# Mutating a minibinder against TsaE

The target is the tRNA threonylcarbamoyladenosine biosynthesis protein TsaE from Alphaproteobacteria.

Target sequence: MYQLLKKKLDLDQLNILANDIALNSNCGDLLLLKGELGAGKTSFCRFFINSMYEKYSLPKPKIIRSPSFPILINYKIKNFEIFHYDFYRLKNVNELRELNIFENIQKNITLIEWPEIILRYKNITNYYLLNFKIINLKLRQIEIFHNNKAKLQDVYR

Starting binder sequence: MTKKEKLKILEFILDVAKDAAYYYGDLAADPGASDADREEYERQERQFIEAFRIVKKIYDRLA

The predicted pose of the binder on its target:
Amino acid sequence: MYQLLKKKLDLDQLNILANDIALNSNCGDLLLLKGELGAGKTSFCRFFINSMYEKYSLPKPKIIRSPSFPILINYKIKNFEIFHYDFYRLKNVNELRELNIFENIQKNITLIEWPEIILRYKNITNYYLLNFKIINLKLRQIEIFHNNKAKLQDVYR
Amino acid sequence: MTKKEKLKILEFILDVAKDAAYYYGDLAADPGASDADREEYERQERQFIEAFRIVKKIYDRLA
């Protein structure tokens, strides 16, 4: 894993970061979001999804919710989708296999909150790992890693 | 009550607190919310996040 970025950010700065990542994102990208409850994972996903709609000149969704109950909420962008997963309730690898996640990765952009179970599944390549840590009421620490060394060339604010 | 039964109850409470935190977080993120409503939703969200953290520590010690 190669570290791309480590910053302490408030909510407005998180929005800017999510926008920059969305601008550089393409189909096949997988973003794994680790962190405690309230660390900024869902906020990042909202900012990212809104930015993708703007990137493609589409009206933003009215509501971008946490996918905790349905496990998955998807957002259609022209010829692909953004898949927003929350794996908090998954108990084991067999439940993960039943979701058929790997069949959709190459065609779409995938955001996963609480990704620990998929990280134990050793067939994953080409993913971003975002670690969110609570610093205080206003600030979060965000670390971004990728498992492809070529991504070290990317510039993030 | 058995240890197994206690852990199942704590898992239920964790799920409820997590869902409540997400519910209020989603409400606070609605651009249509007034400043007063958003401030209350953020307060509720913080309360449930703290409840979750407390119950999680209890769960982890028992498990």

Every structure and binding effect described here is a computational prediction, not a measurement.

## 1. Position 49

Mutating I to A at position 49 of the binder makes predicted binding weaker. In the starting design, our first reference, I49 on helix 2 rests against target L37 and G38. The mutant has no reliable pose, perhaps because alanine is too short to cover that patch. The reference stays.

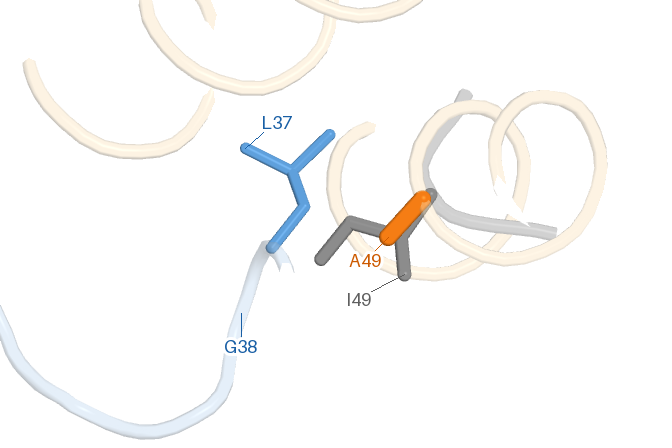
I to A at position 49 beside target L37 and G38, with the old side chain gray, the new one orange and target residues blue. The close-ups each come from a single predicted structure, whose polar contacts are dashed; the discussion ignores those that don't recur across predictions.

## 2. Positions 15 and 49

Changing D to I at position 15 and I to W at position 49 raises a flag: predicted affinity loss. Isoleucine cannot replace the salt bridge from D15, on helix 1, to target R89, and tryptophan may crowd target L37 and G38. Either could explain the uncertain docking, and neither is kept.

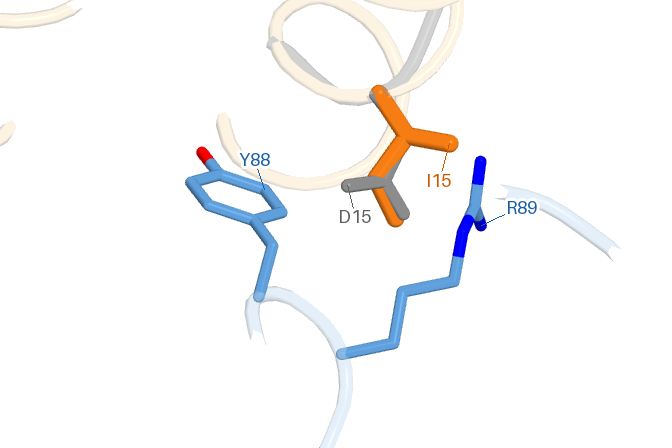
D to I at position 15, laid onto the reference pose near target Y88 and R89.

## 3. Positions 15 and 22

As a result of D to Y at position 15 and Y to D at position 22, predicted affinity rises sharply. Y15 gives up the salt bridge but lies against target Y88 as well as R89. D22 loses tyrosine's contacts with target L37 and W114 and hydrogen-bonds to S66, despite the like charge of target D86 nearby. A small polar group may suit this serine-bearing loop, though the mutations share the credit. This mutant becomes the reference.

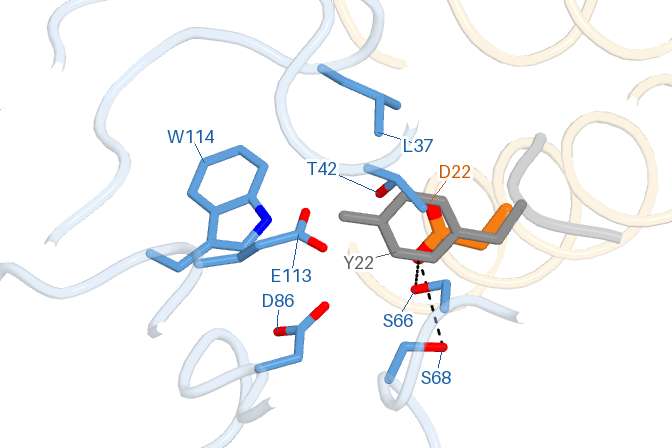
Y to D at position 22, with target L37, S66, S68, D86 and W114.

## 4. Position 52

Where F to L is made at position 52, modelled affinity falls steeply. F52 on helix 2 sits against target L37 and Y88, and the mutant finds no dependable placement. Leucine is also hydrophobic, so the ring's size and flat shape probably matter. F52 stays.

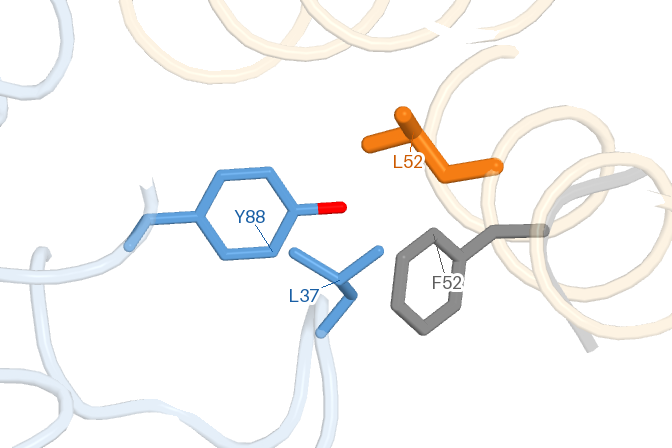
F to L at position 52, with target L37 and Y88.

## 5. Positions 52 and 53

Provided F to M at position 52 and R to Y at position 53 are present, the binder's hold is predicted to loosen greatly. The pair removes both the ring against target L37 and Y88 and the charge that pairs with target E36. No convincing pose emerges, and both mutations are dropped.

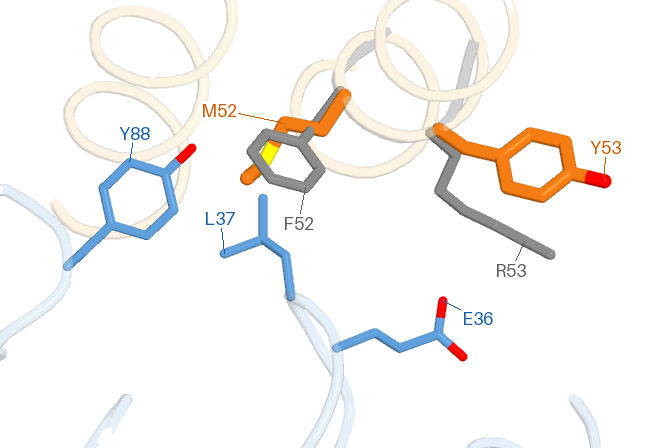
F to M at position 52 and R to Y at position 53, laid onto the reference pose near target E36, L37 and Y88.

## 6. Positions 18 and 26

Mutating K to R at position 18 and D to G at position 26 makes predicted binding much weaker. On helix 1, K18 nestles against target L37, Y88 and W114 and pairs with D86, while binder D26 pairs with target R46 and hydrogen-bonds to the S66 backbone. With both altered, the binder cannot be placed reliably. The reference is unchanged.

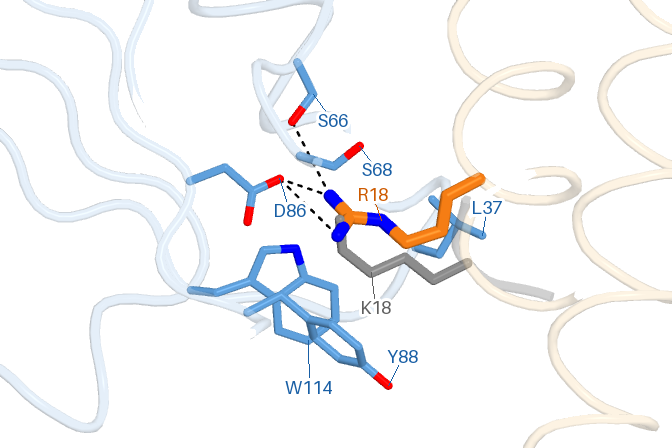
K to R at position 18, with target L37, D86, Y88 and W114.

## 7. Positions 16 and 46

Changing V to A at position 16 and R to L at position 46 raises a flag: predicted affinity gain. The binder's R46, on helix 2, only grazes target L137, and V16, A16 and L46 make no lasting target contact. Elsewhere, binder D19 regains its original salt bridge with target R89. The benefit may be indirect, as the mutated residues' contacts do not explain it. Both mutations enter the reference.

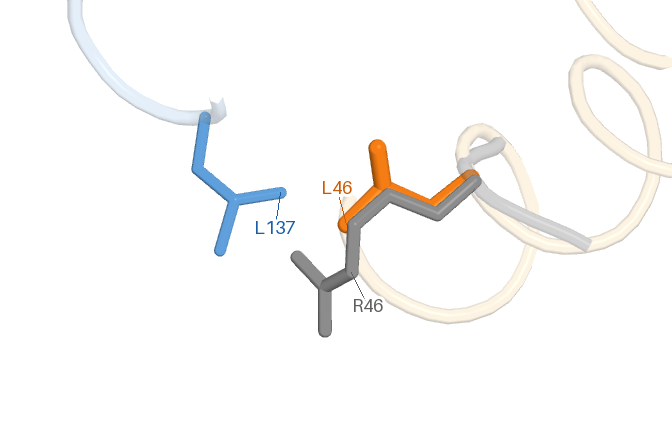
R to L at binder position 46, near target L137.

## 8. Positions 25 and 30

As a result of G to W at position 25 and D to L at position 30, much of the predicted affinity is lost. W25 reaches target T42, R46 and R65, where glycine only brushed R46, and L30 in the loop newly meets target I63. However, binder D26 loses its salt bridge to target R46 and its packing on S66, and binder A21 leaves target L37. The added bulk seems to displace more useful contacts, so it is discarded.

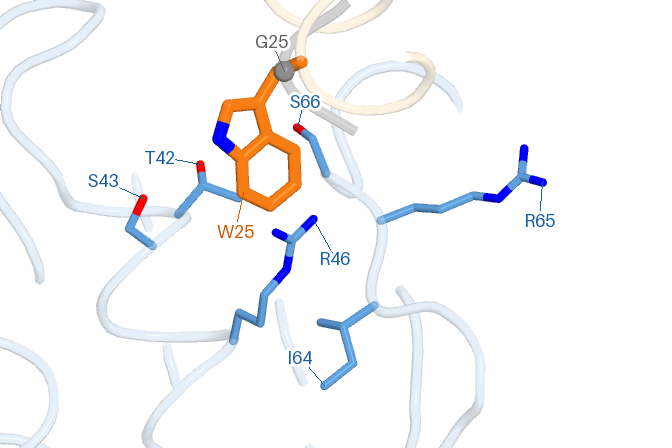
G to W at position 25, with target T42, R46 and R65.

## 9. Position 18

Where K to R is made at position 18 alone, computed affinity drops heavily. The pose is again uncertain, so this mutation could by itself account for mutant 6. Arginine keeps the charge that suits target D86, but its broad tip probably fits poorly among L37, Y88 and W114. K18 stays.

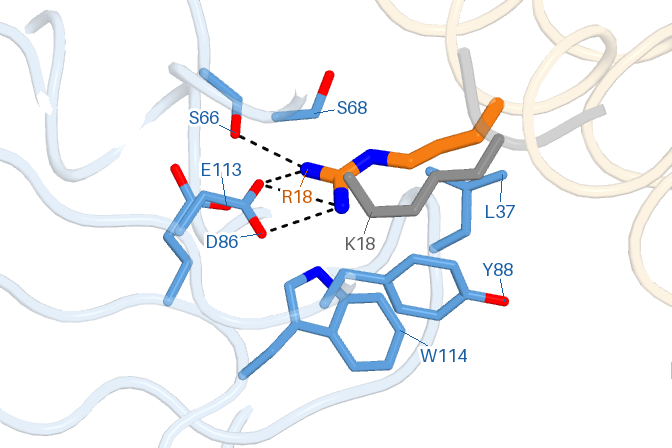
K to R at position 18, among target L37, D86, Y88 and W114.

## 10. Positions 15 and 22

Provided Y to F at position 15 and D to Y at position 22 are present, the modelled hold loosens greatly. F15 keeps target Y88 and R89 and adds F69. Y22 trades aspartate's hydrogen bond to target S68 for bonds to E113 and W114 and touches L37, while binder D26 stops packing on target S66. These contacts do not readily explain the loss, but together with mutant 3 the result hints that D suits position 22 better than Y. Neither mutation is kept.

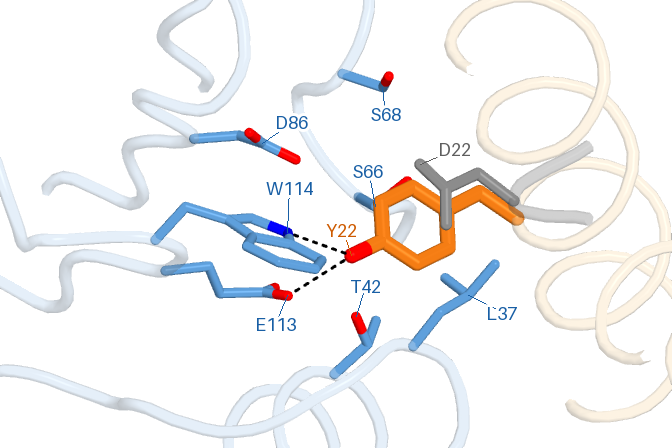
D to Y at position 22, with target L37, S66, S68, E113 and W114.

## 11. Position 19

Mutating D to L at position 19 makes predicted binding stronger. This helix 1 position exchanges a salt bridge with target R89 for packing against S68 and F69. Covering the nonpolar F69 ring is plausibly worth more than a charge pair that competes with water. L19 joins the reference.

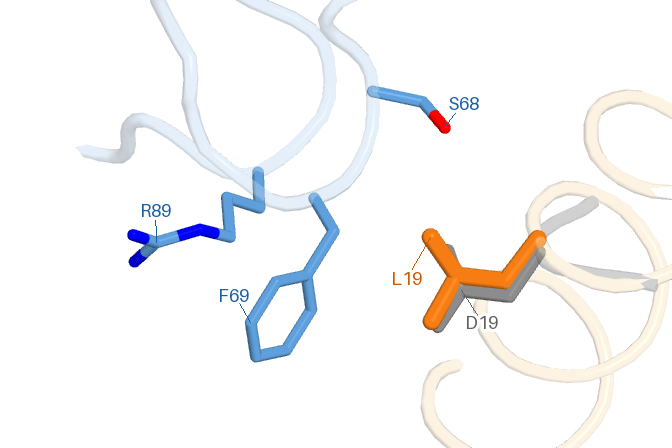
D to L at position 19, with target S68, F69 and R89.

## 12. Positions 22 and 52

Changing D to S at position 22 and F to D at position 52 raises a flag: large predicted affinity loss. Serine may not reach target S66 and S68, which both hydrogen-bond to D22, and aspartate puts a charge where F52 covers target L37 and Y88. The docking is unreliable. Mutant 4 makes position 52 a likely cause, and both mutations are dropped.

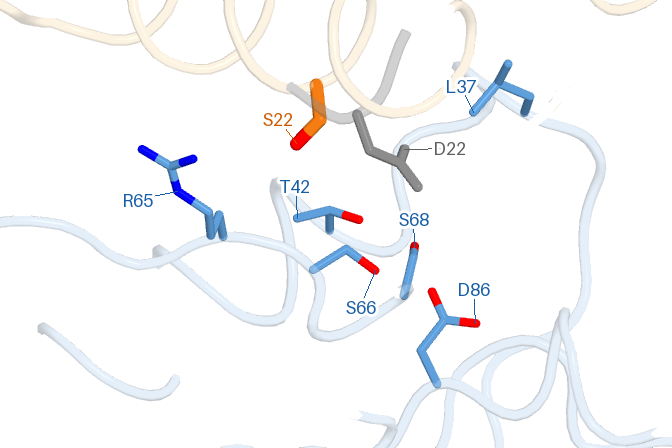
D to S at position 22, with target S66, S68 and D86.

## 13. Positions 25 and 26

As a result of G to D at position 25 and D to G at position 26, predicted affinity is essentially neither gained nor lost. G26 only skims target R46 and R65, but D25 takes over the R46 salt bridge. Binder K18 gains a hydrogen bond to target S68, while binder D22 stops packing there. The acid can apparently serve from either position. The reference stays.

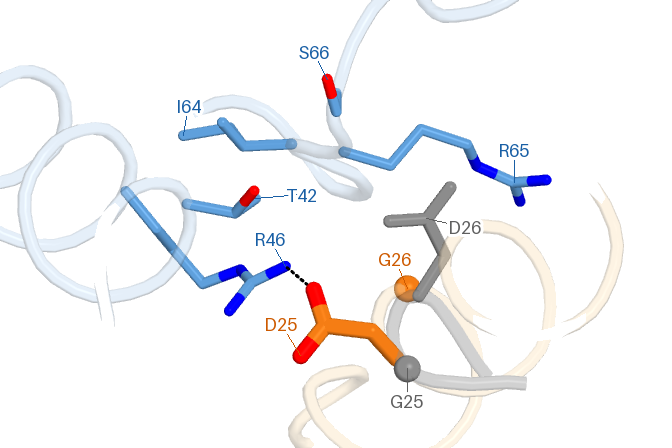
G to D at position 25 and D to G at position 26, with target R46, R65 and S66.

## 14. Positions 4 and 12

Where K to A at position 4 and F to P at position 12 are made, predicted affinity is roughly preserved. Neither helix 1 position engages the target before or after. Proline usually strains a helix, so this result is no assurance about folding. Neither mutation is adopted.

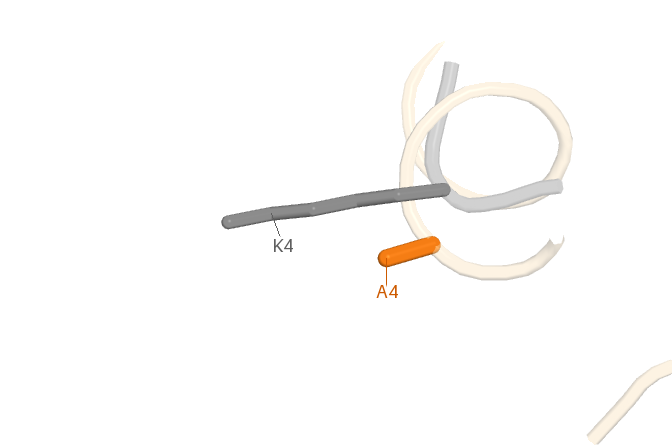
K to A at position 4, with no target residue close enough to draw.

## 15. Position 56

Provided K to L is present at position 56, the binder's hold is expected to stay about the same. Neither side chain on helix 2 makes a persistent target contact, so leucine presumably has nothing there to bury itself against. K56 remains.

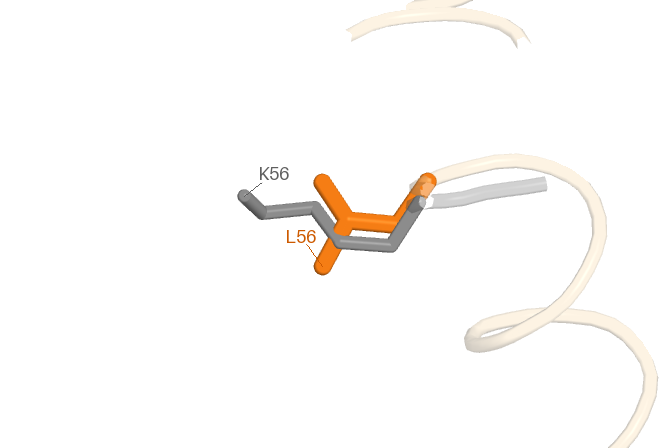
K to L at position 56, with no target residue in drawing range.

## 16. Positions 14 and 15

Mutating L to M at position 14 and Y to T at position 15 makes predicted binding little different. M14, like leucine, only grazes target Y88. T15 still packs against target Y88 and R89, though tyrosine's hydrogen bond to R89 goes, as does binder A21's contact with target L37. A ring therefore seems optional at position 15. The reference is retained.

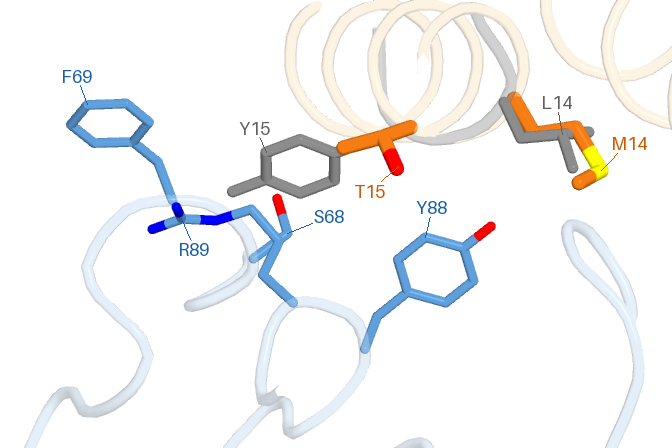
L to M at position 14 and Y to T at position 15, with target F69, Y88 and R89.

## 17. Positions 49 and 53

Changing I to Y at position 49 and R to I at position 53 raises a flag: large predicted affinity loss. Y49 extends from target L37 to G38 and I134, but I53 abandons the salt bridge with target E36. Binder A21 also leaves target L37, while K18 gains a hydrogen bond to target S68. The lost charge pair, crowding by the ring, or both may be responsible. The mutant is set aside.

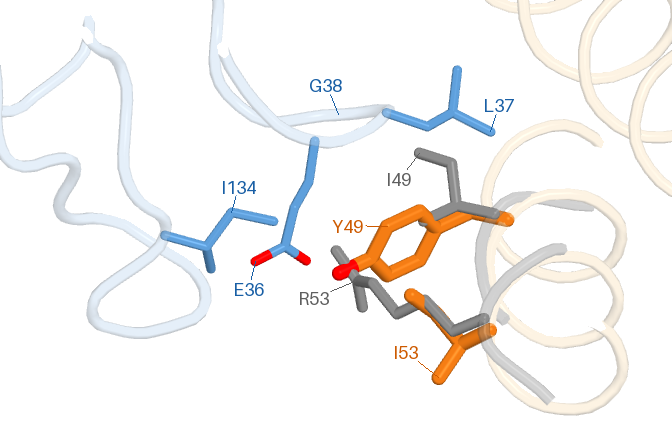
I to Y at position 49 and R to I at position 53, with target E36, L37, G38 and I134.

## 18. Positions 18 and 29

As a result of K to Q at position 18 and A to L at position 29, predicted affinity falls sharply. Glutamine lacks the charge to pair with target D86, and leucine adds bulk where A29 already meets target R46. No trustworthy pose separates these effects, although mutant 9 shows how sensitive position 18 is. Both mutations are dropped.

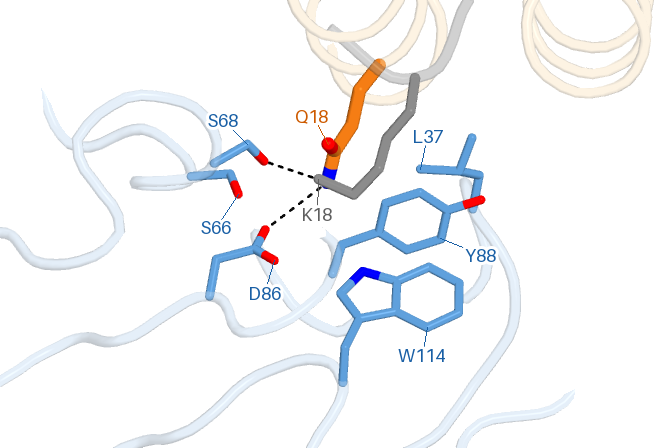
K to Q at position 18, with target L37, D86, Y88 and W114.

## 19. Positions 11 and 19

Where E to K at position 11 and L to F at position 19 are made, modelled affinity declines. E11 only brushes target K91, and K11, now of like charge, makes no regular contact. F19 keeps target F69 but loses leucine's contact with S68. Either mutation could be the cause, and the reference stands.

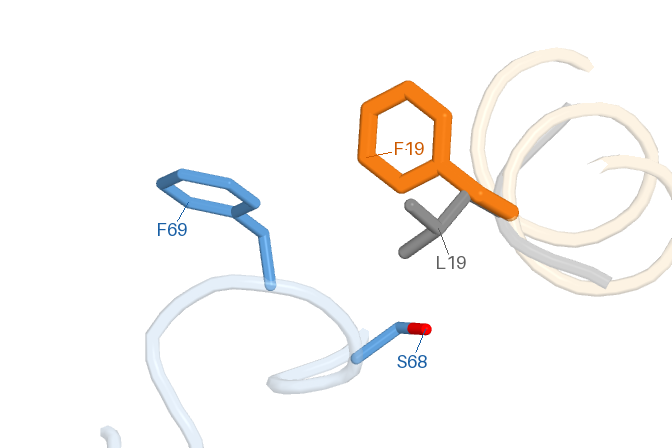
L to F at position 19, with target S68 and F69.

## What the predictions favor against TsaE

The best design is mutant 11, with much stronger predicted binding than the start and a confidently modelled interface. It carries D to Y at position 15, V to A at position 16, D to L at position 19, Y to D at position 22 and R to L at position 46.

Final binder sequence: MTKKEKLKILEFILYAAKLAADYYGDLAADPGASDADREEYERQELQFIEAFRIVKKIYDRLA

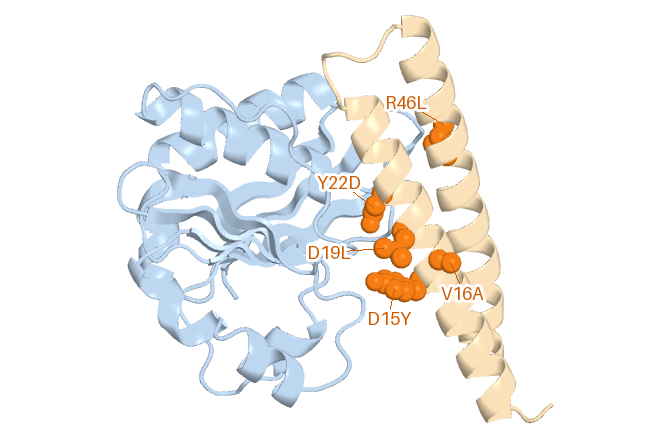
The final complex, with the target pale blue, the binder pale orange and side chains that differ from the start as orange spheres.

The predictions favor a core built around target L37 and Y88: binder K18 reaching target D86, an aromatic F52, a medium-sized hydrophobic I49 and a small A21. Along the target's loops, they favor leucine at position 19 against S68 and F69, aspartate at position 22 bonding to S66 and S68, and tyrosine or threonine at position 15 against Y88 and R89. Salt bridges flank this core, from binder R53 to target E36 and from an aspartate at position 26 or 25 to target R46.

They disfavor even conservative swaps such as arginine at position 18 or leucine at position 52, and also shrinking I49. On the less direct evidence of paired mutations, avoid large rings at positions 22, 25 and 49, and avoid extra packing that costs either flanking salt bridge.